# Designing a minibinder against RuvC

The target was the crossover junction endodeoxyribonuclease RuvC from Paenibacillus.

Target sequence: MRFVGIDPSTKTGFVALDQFGNVIKAKELTGINRPDPIRMITLVDEIMDHIQPGDQVFIEGFAHAAKGNYVGQMFGIGWGIRMALTRRKVQYTEVTPSQLKKFASGKGNAKKRI

Starting binder: SFILLWEFLLKVYAQYMKTGGKETDDELVKKIKDELKKFFPDLSEEDAEKRAKSLKKVIKKLGKKRKKRRKKQ

Structure prediction before any mutation:
């Protein structure tokens, strides 16, 4: 049994730990260099290739007030991953941006190792 | 960085799941503080304690969320 964390983006973060808490995999996944939706399809396929049966999957929830040029891409990638997980009957738990933020930053400005 | 945050969250969650809730709240808070100091070495003891208690609540809530989904299936 593994614990898997997914951060949907054009450089999607993928982290897997074993049942003992050791990091097995920590990668950024991008799909292939093609226009969307081909890039989105290949990105989602790549993510799903790293998923194993019995994985406990956690995925970051959508940002409540997200705005900007890439919002459509982020929702597209995020829903693409969720649809693929659902089709494969992989259960996932959403971690809200607020919950994940509580694990972020202390006093120092961490550009590395935080 | 996303990867380090998720490593931290998942390490804490794995520790919580391994004991099955047999640890006292104080023991769990202490383990989270130790992990916090690795990721944020400049935290004061007061801030580390406050944050560890908050993170304990998040981890327990995520554990309940996953149990609820399994029960529905």

All structures and binding outcomes here were computed, not measured.

## Helix 2 and the target's strands

The first candidate combined F39M and D42G, and predicted binding was far weaker than for the starting design. The calculation found no reliable placement for it. Binder Phe39 in helix 2 had only grazed target Arg113, and loop residue Asp42 had no steady partner, so contacts did not explain the loss.

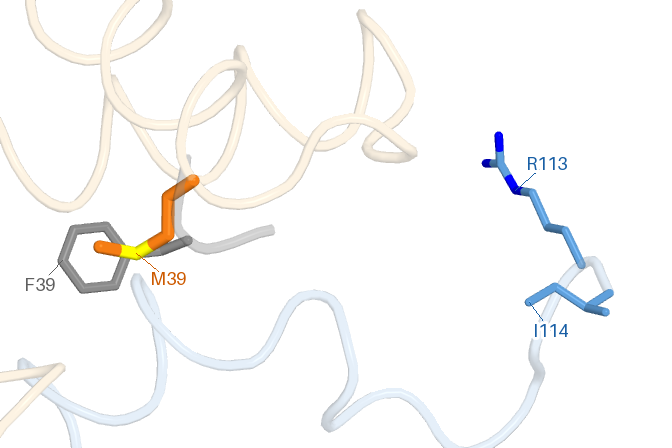
F39M near target Arg113 and Ile114, with the old side chain gray, the new one orange and target residues blue. Only one of the repeated predictions is pictured each time, with dashes for its possible hydrogen bonds; some don't hold up in repeat predictions, and the text doesn't count them.

Y13G with F39L was strongly disfavored by the calculation, again without a dependable pose. In helix 1, binder Tyr13 had rested on target Phe3 and Phe58. Glycine may have cost both aromatic packing and helix stability, though the position 39 substitution could also have contributed.

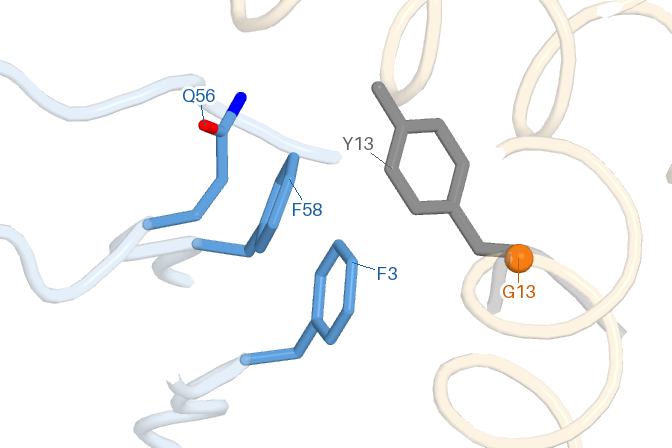
Y13G beside target Phe3, Gln56 and Phe58.

Together, K11I, Y13Q, S54Y and L62H came out far behind in the prediction and could not be placed confidently. Binder Lys11 had lain against target Leu17, while in helix 3 Ser54 had brushed target Lys102 and Leu62 had covered target Val95. Glutamine and histidine plausibly suited hydrophobic partners poorly.

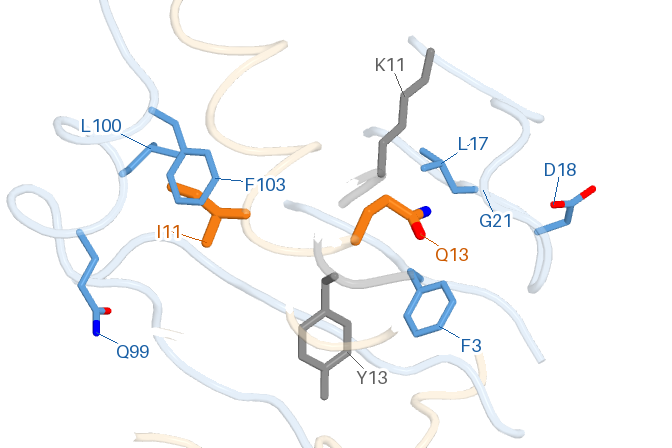
Y13Q and K11I overlaid on the earlier pose, with target Phe3, Leu17 and Phe103.

K11A and K18R were predicted to destabilize the complex greatly, leaving its geometry uncertain. Alanine shortened the side chain that had reached target Leu17, and binder Lys18 had no lasting contact. So little lost packing hardly accounted for the result.

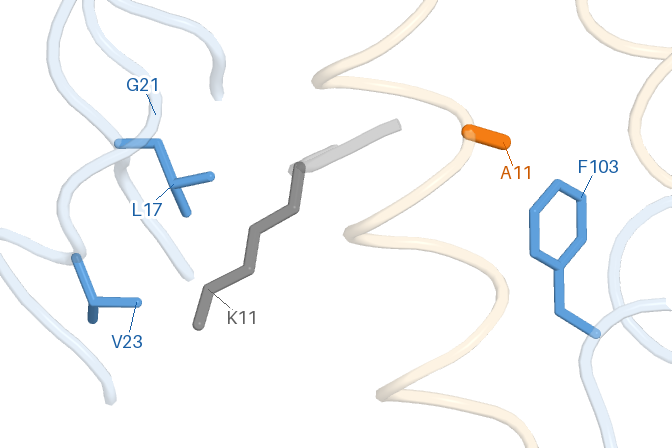
K11A overlaid on the earlier pose, near target Leu17, Gly21 and Val23.

With L10F and R66T, predicted binding was much weaker and no convincing pose emerged. Binder Leu10 had sat among target Phe3, Val4, Val15, Leu17 and Phe58, while Arg66 had hydrogen-bonded to target Gln56, Thr93 and the Val57 backbone. Phenylalanine may have crowded the first site, or threonine fallen short of the second.

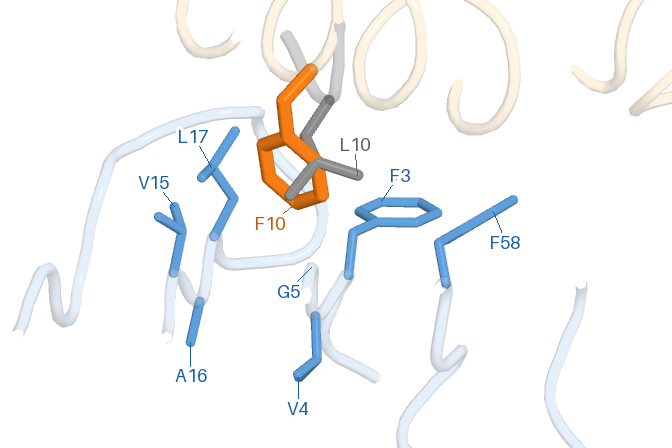
L10F overlaid on the earlier pose, among target Phe3, Val15, Leu17 and Phe58.

L10G paired with L43V also fell far behind in the prediction, with no trustworthy placement. Glycine removed the leucine side chain from that hydrophobic patch, and binder loop residue Leu43 had no regular target contact. Their effects could not be separated.

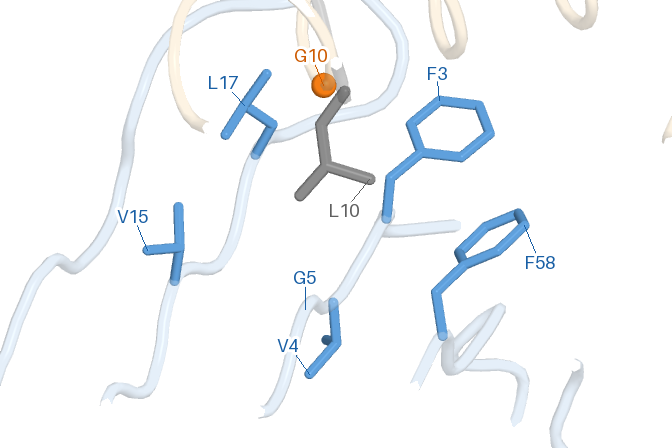
L10G overlaid on the earlier pose, facing target Phe3, Val15 and Leu17.

## Around the target's Phe103 helix

The calculation heavily disfavored R51K with Q73Y and settled on no firm pose. Binder Arg51 had hydrogen-bonded to the backbone of target Lys102, Ala104 and Ser105, and Gln73 to target Gln91. Arginine can bridge several carbonyls at a helix end, which lysine may have done less well. The starting design remained the running best.

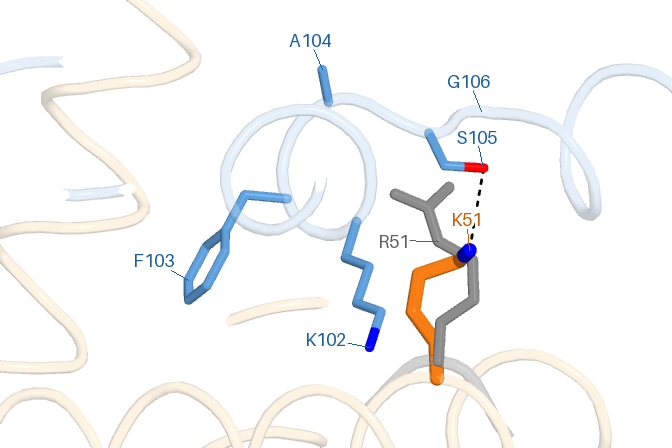
R51K beside target Lys102, Ala104 and Ser105.

L5V and A14L came out ahead in the prediction, making this candidate the running best. Binder Leu5 had packed on target Ala104, whereas Val5 also met target Leu100, Phe103 and Ile114. Leu14 kept alanine's contact with target Phe3 and added Gln19, and binder Trp6 gained target Ile6 and Asp7. A smaller residue making more contacts suggested that helix 1 had seated more snugly.

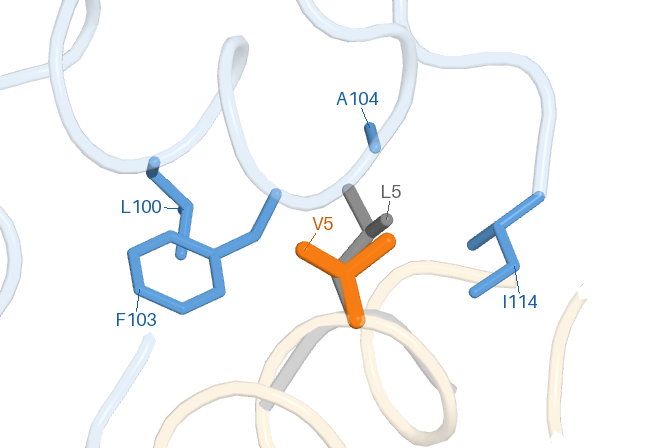
L5V with target Leu100, Phe103, Ala104 and Ile114.

Next, L4W, L10G, D34K and V58I were predicted to stabilize the complex, and all were carried forward. Binder position 4 traded target Ile114 for Phe103 and Ala104, a nonpolar surface suited to tryptophan's broad ring. Ile58 kept target Gln99 and exchanged Phe103 for Leu100, while position 34 still had no steady partner. Gly10 scarcely reached the target, but binder Trp6 picked up target Phe3. L10G had earlier belonged to a disfavored candidate, so its effect probably depended on the accompanying substitutions.

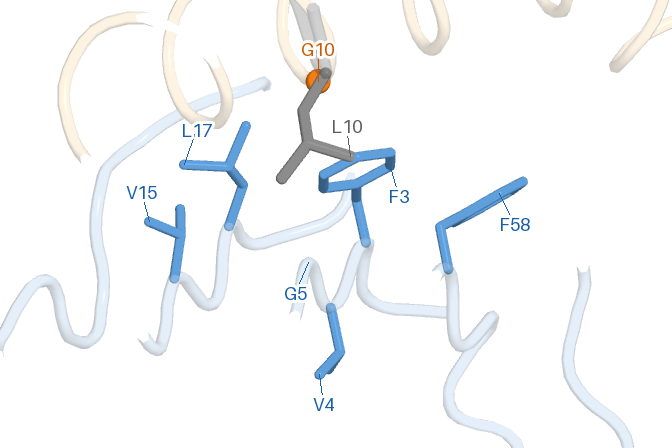
L10G opposite target Phe3, Val15, Leu17 and Phe58.

Predicted binding was stronger with F2R and F8I, which joined the running best. Binder Phe2 had by then been leaning on target Lys112, whereas Arg2 packed on target Ala104 and hydrogen-bonded through its backbone to target Asp7. A positive charge plausibly suited this acidic neighborhood. Ile8 preserved phenylalanine's contact with target Phe103.

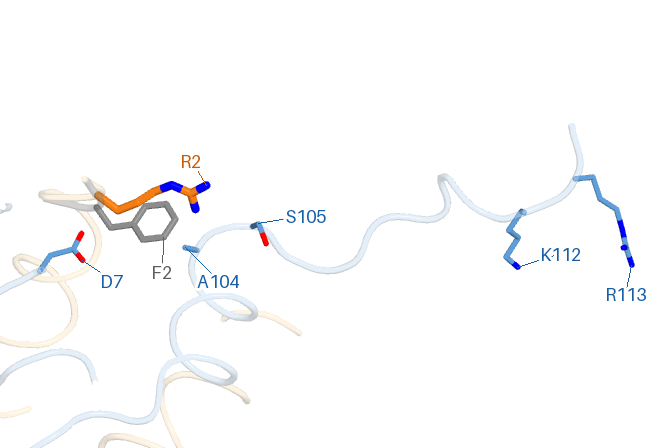
F2R among target Asp7, Ala104 and Lys112.

K11L plus S54Q left predicted binding about the same, and neither was kept. Binder Leu11 touched target Gly21 as lysine had, and Gln54 matched serine's packing on target Lys102 and Phe103. Different chemistry had reached the same partners, suggesting some tolerance here.

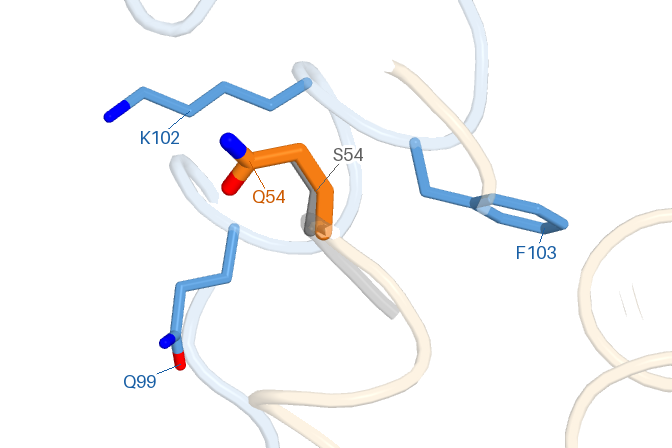
S54Q next to target Gln99, Lys102 and Phe103.

## Helices 1 and 3 along the target's strands

E7I with K65I was favored by the calculation and became the running best. Binder Ile7 met target Val15 and Val23 just as glutamate had, but without holding a charge against nonpolar side chains. Ile65 gave up lysine's hydrogen bond to the target Glu94 backbone and packed on target Thr93. Either substitution could have supplied the gain.

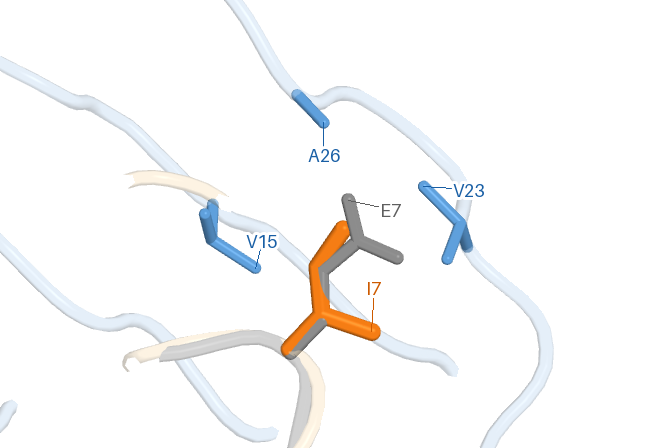
E7I against target Val15, Val23 and Ala26.

I7Y and R66Y made no clear difference to the prediction and were dropped. Binder Tyr7 retained target Val23 while swapping Val15 for Leu17. Tyr66 packed on target Gln56, which arginine by now only skimmed, so its original hydrogen bonds were no longer at stake.

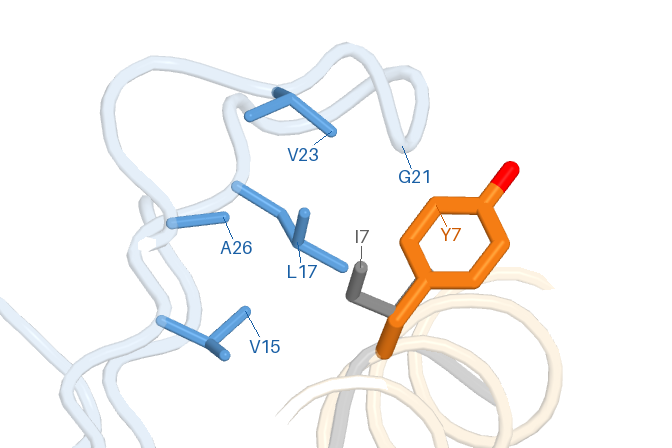
I7Y near target Val15, Leu17 and Val23.

For I3F with G10Y, predicted binding was weaker. The binder's new Phe3 kept target Ala26 and Lys27 but traded Val15 for Gly13. Tyr10 refilled the patch around target Phe3, Leu17 and Phe58 and hydrogen-bonded to the target Val4 and Gly5 backbone. Yet binder Trp6 lost target Ile59 and Glu60, and Ile7 lost target Val15, suggesting that the added bulk displaced neighboring side chains.

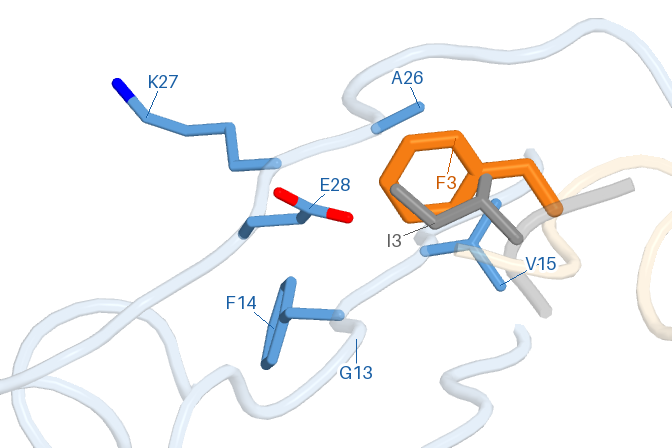
I3F with target Gly13, Val15, Ala26 and Lys27.

I3L and I7N came out roughly level in the prediction and were not retained. Binder Leu3 kept isoleucine's partners and added target Gly13, while Asn7 only grazed the valines Ile7 had covered. Unless the substitutions offset each other, close packing at position 7 mattered little.

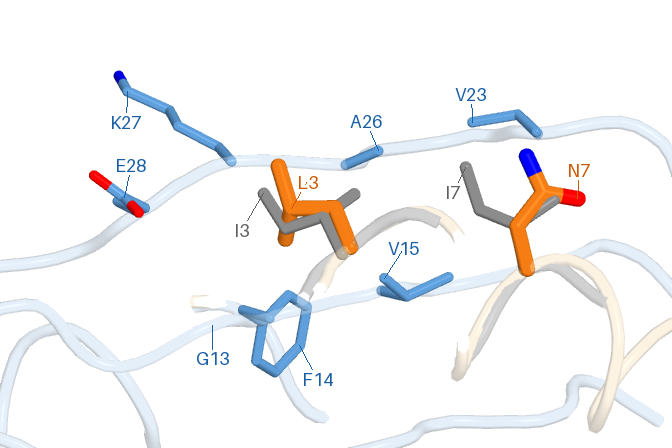
I3L and I7N alongside target Val15, Val23, Ala26 and Lys27.

S1F and I58V were predicted to destabilize the complex. Binder Ser1 had hydrogen-bonded to target Glu28 through both side chain and backbone, whereas Phe1 merely packed on target Glu60. Val58 kept target Gln99 but no longer reached Val95 or Leu100. Lost polar pairing, lost hydrophobic packing or both may have been responsible.

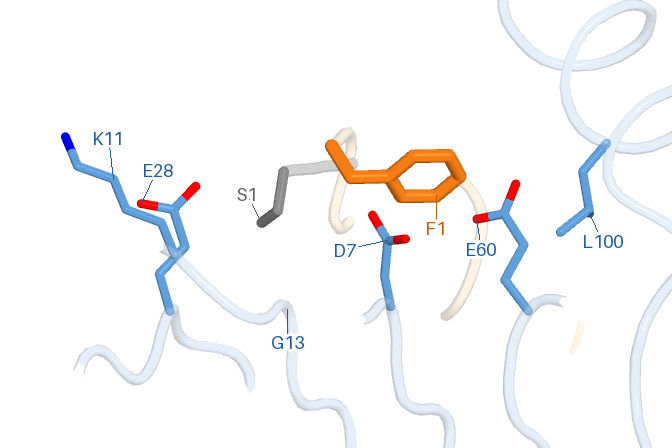
S1F near target Asp7, Glu28 and Glu60.

W6Y, G10L, L62R and R69L together were strongly disfavored by the calculation. Binder Tyr6 hydrogen-bonded to target Glu60 but lost tryptophan's packing on target Phe3, Ile6, Phe58, Ile59 and Val95, although Leu10 covered Phe3 and Phe58. Arg62 abandoned leucine's hydrophobic partners, target Phe58 and Val95, for Thr93 and the Glu94 backbone. Leu69 lost arginine's hydrogen bonds to target Tyr92 and Thr93. The smaller ring at position 6 was a plausible cause, but was never tried alone.

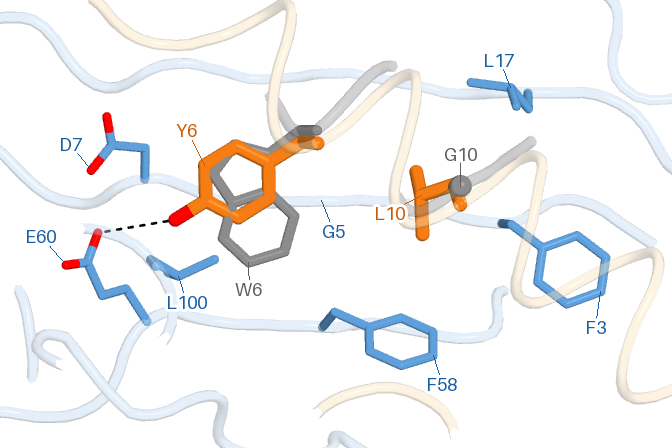
W6Y and G10L among target Phe3, Asp7, Phe58 and Glu60.

## What the target wants from a binder

The overall best was the candidate that added E7I and K65I, which also carried F2R, L4W, L5V, F8I, L10G, A14L, D34K and V58I. Its predicted binding was far stronger than the starting design's, with a confidently modelled interface.

Final binder: SRIWVWIILGKVYLQYMKTGGKETDDELVKKIKKELKKFFPDLSEEDAEKRAKSLKKIIKKLGKIRKKRRKKQ

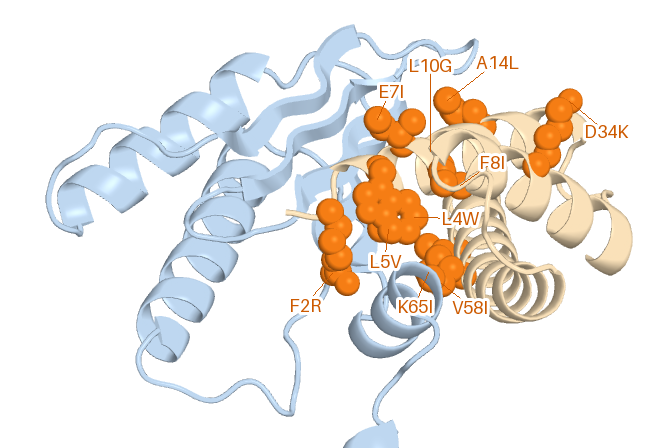
The final complex, with the target pale blue, the binder pale orange and side chains that differ from the start as orange spheres.

Because substitutions always came in groups, individual preferences remained inferences. The predictions favored a large aromatic anchor, binder Trp6, lying across the target's strands from Val15 to Phe58 and Val95. Binder Tyr13 and Leu14 covered target Phe3, and Trp4, Val5 and Ile8 gathered around target Phe103. From helix 3, aliphatic Ile58 and Leu62 covered target Val95.

At the edges, the predictions favored polar partners: binder Ser1 for target Glu28, Arg2 for a salt bridge with target Glu60, and Arg51 and Arg69 for the target's backbone. Binder position 7 accepted varied uncharged side chains.

The changes to avoid, judging by the disfavored candidates, were shrinking Trp6 or Ile58, replacing Tyr13, Phe39 or those arginines that bonded to the target's Ala104 and Tyr92 backbone, and making position 62 polar. Refilling position 10 once it was glycine added local contacts, but only in candidates with weaker predicted binding.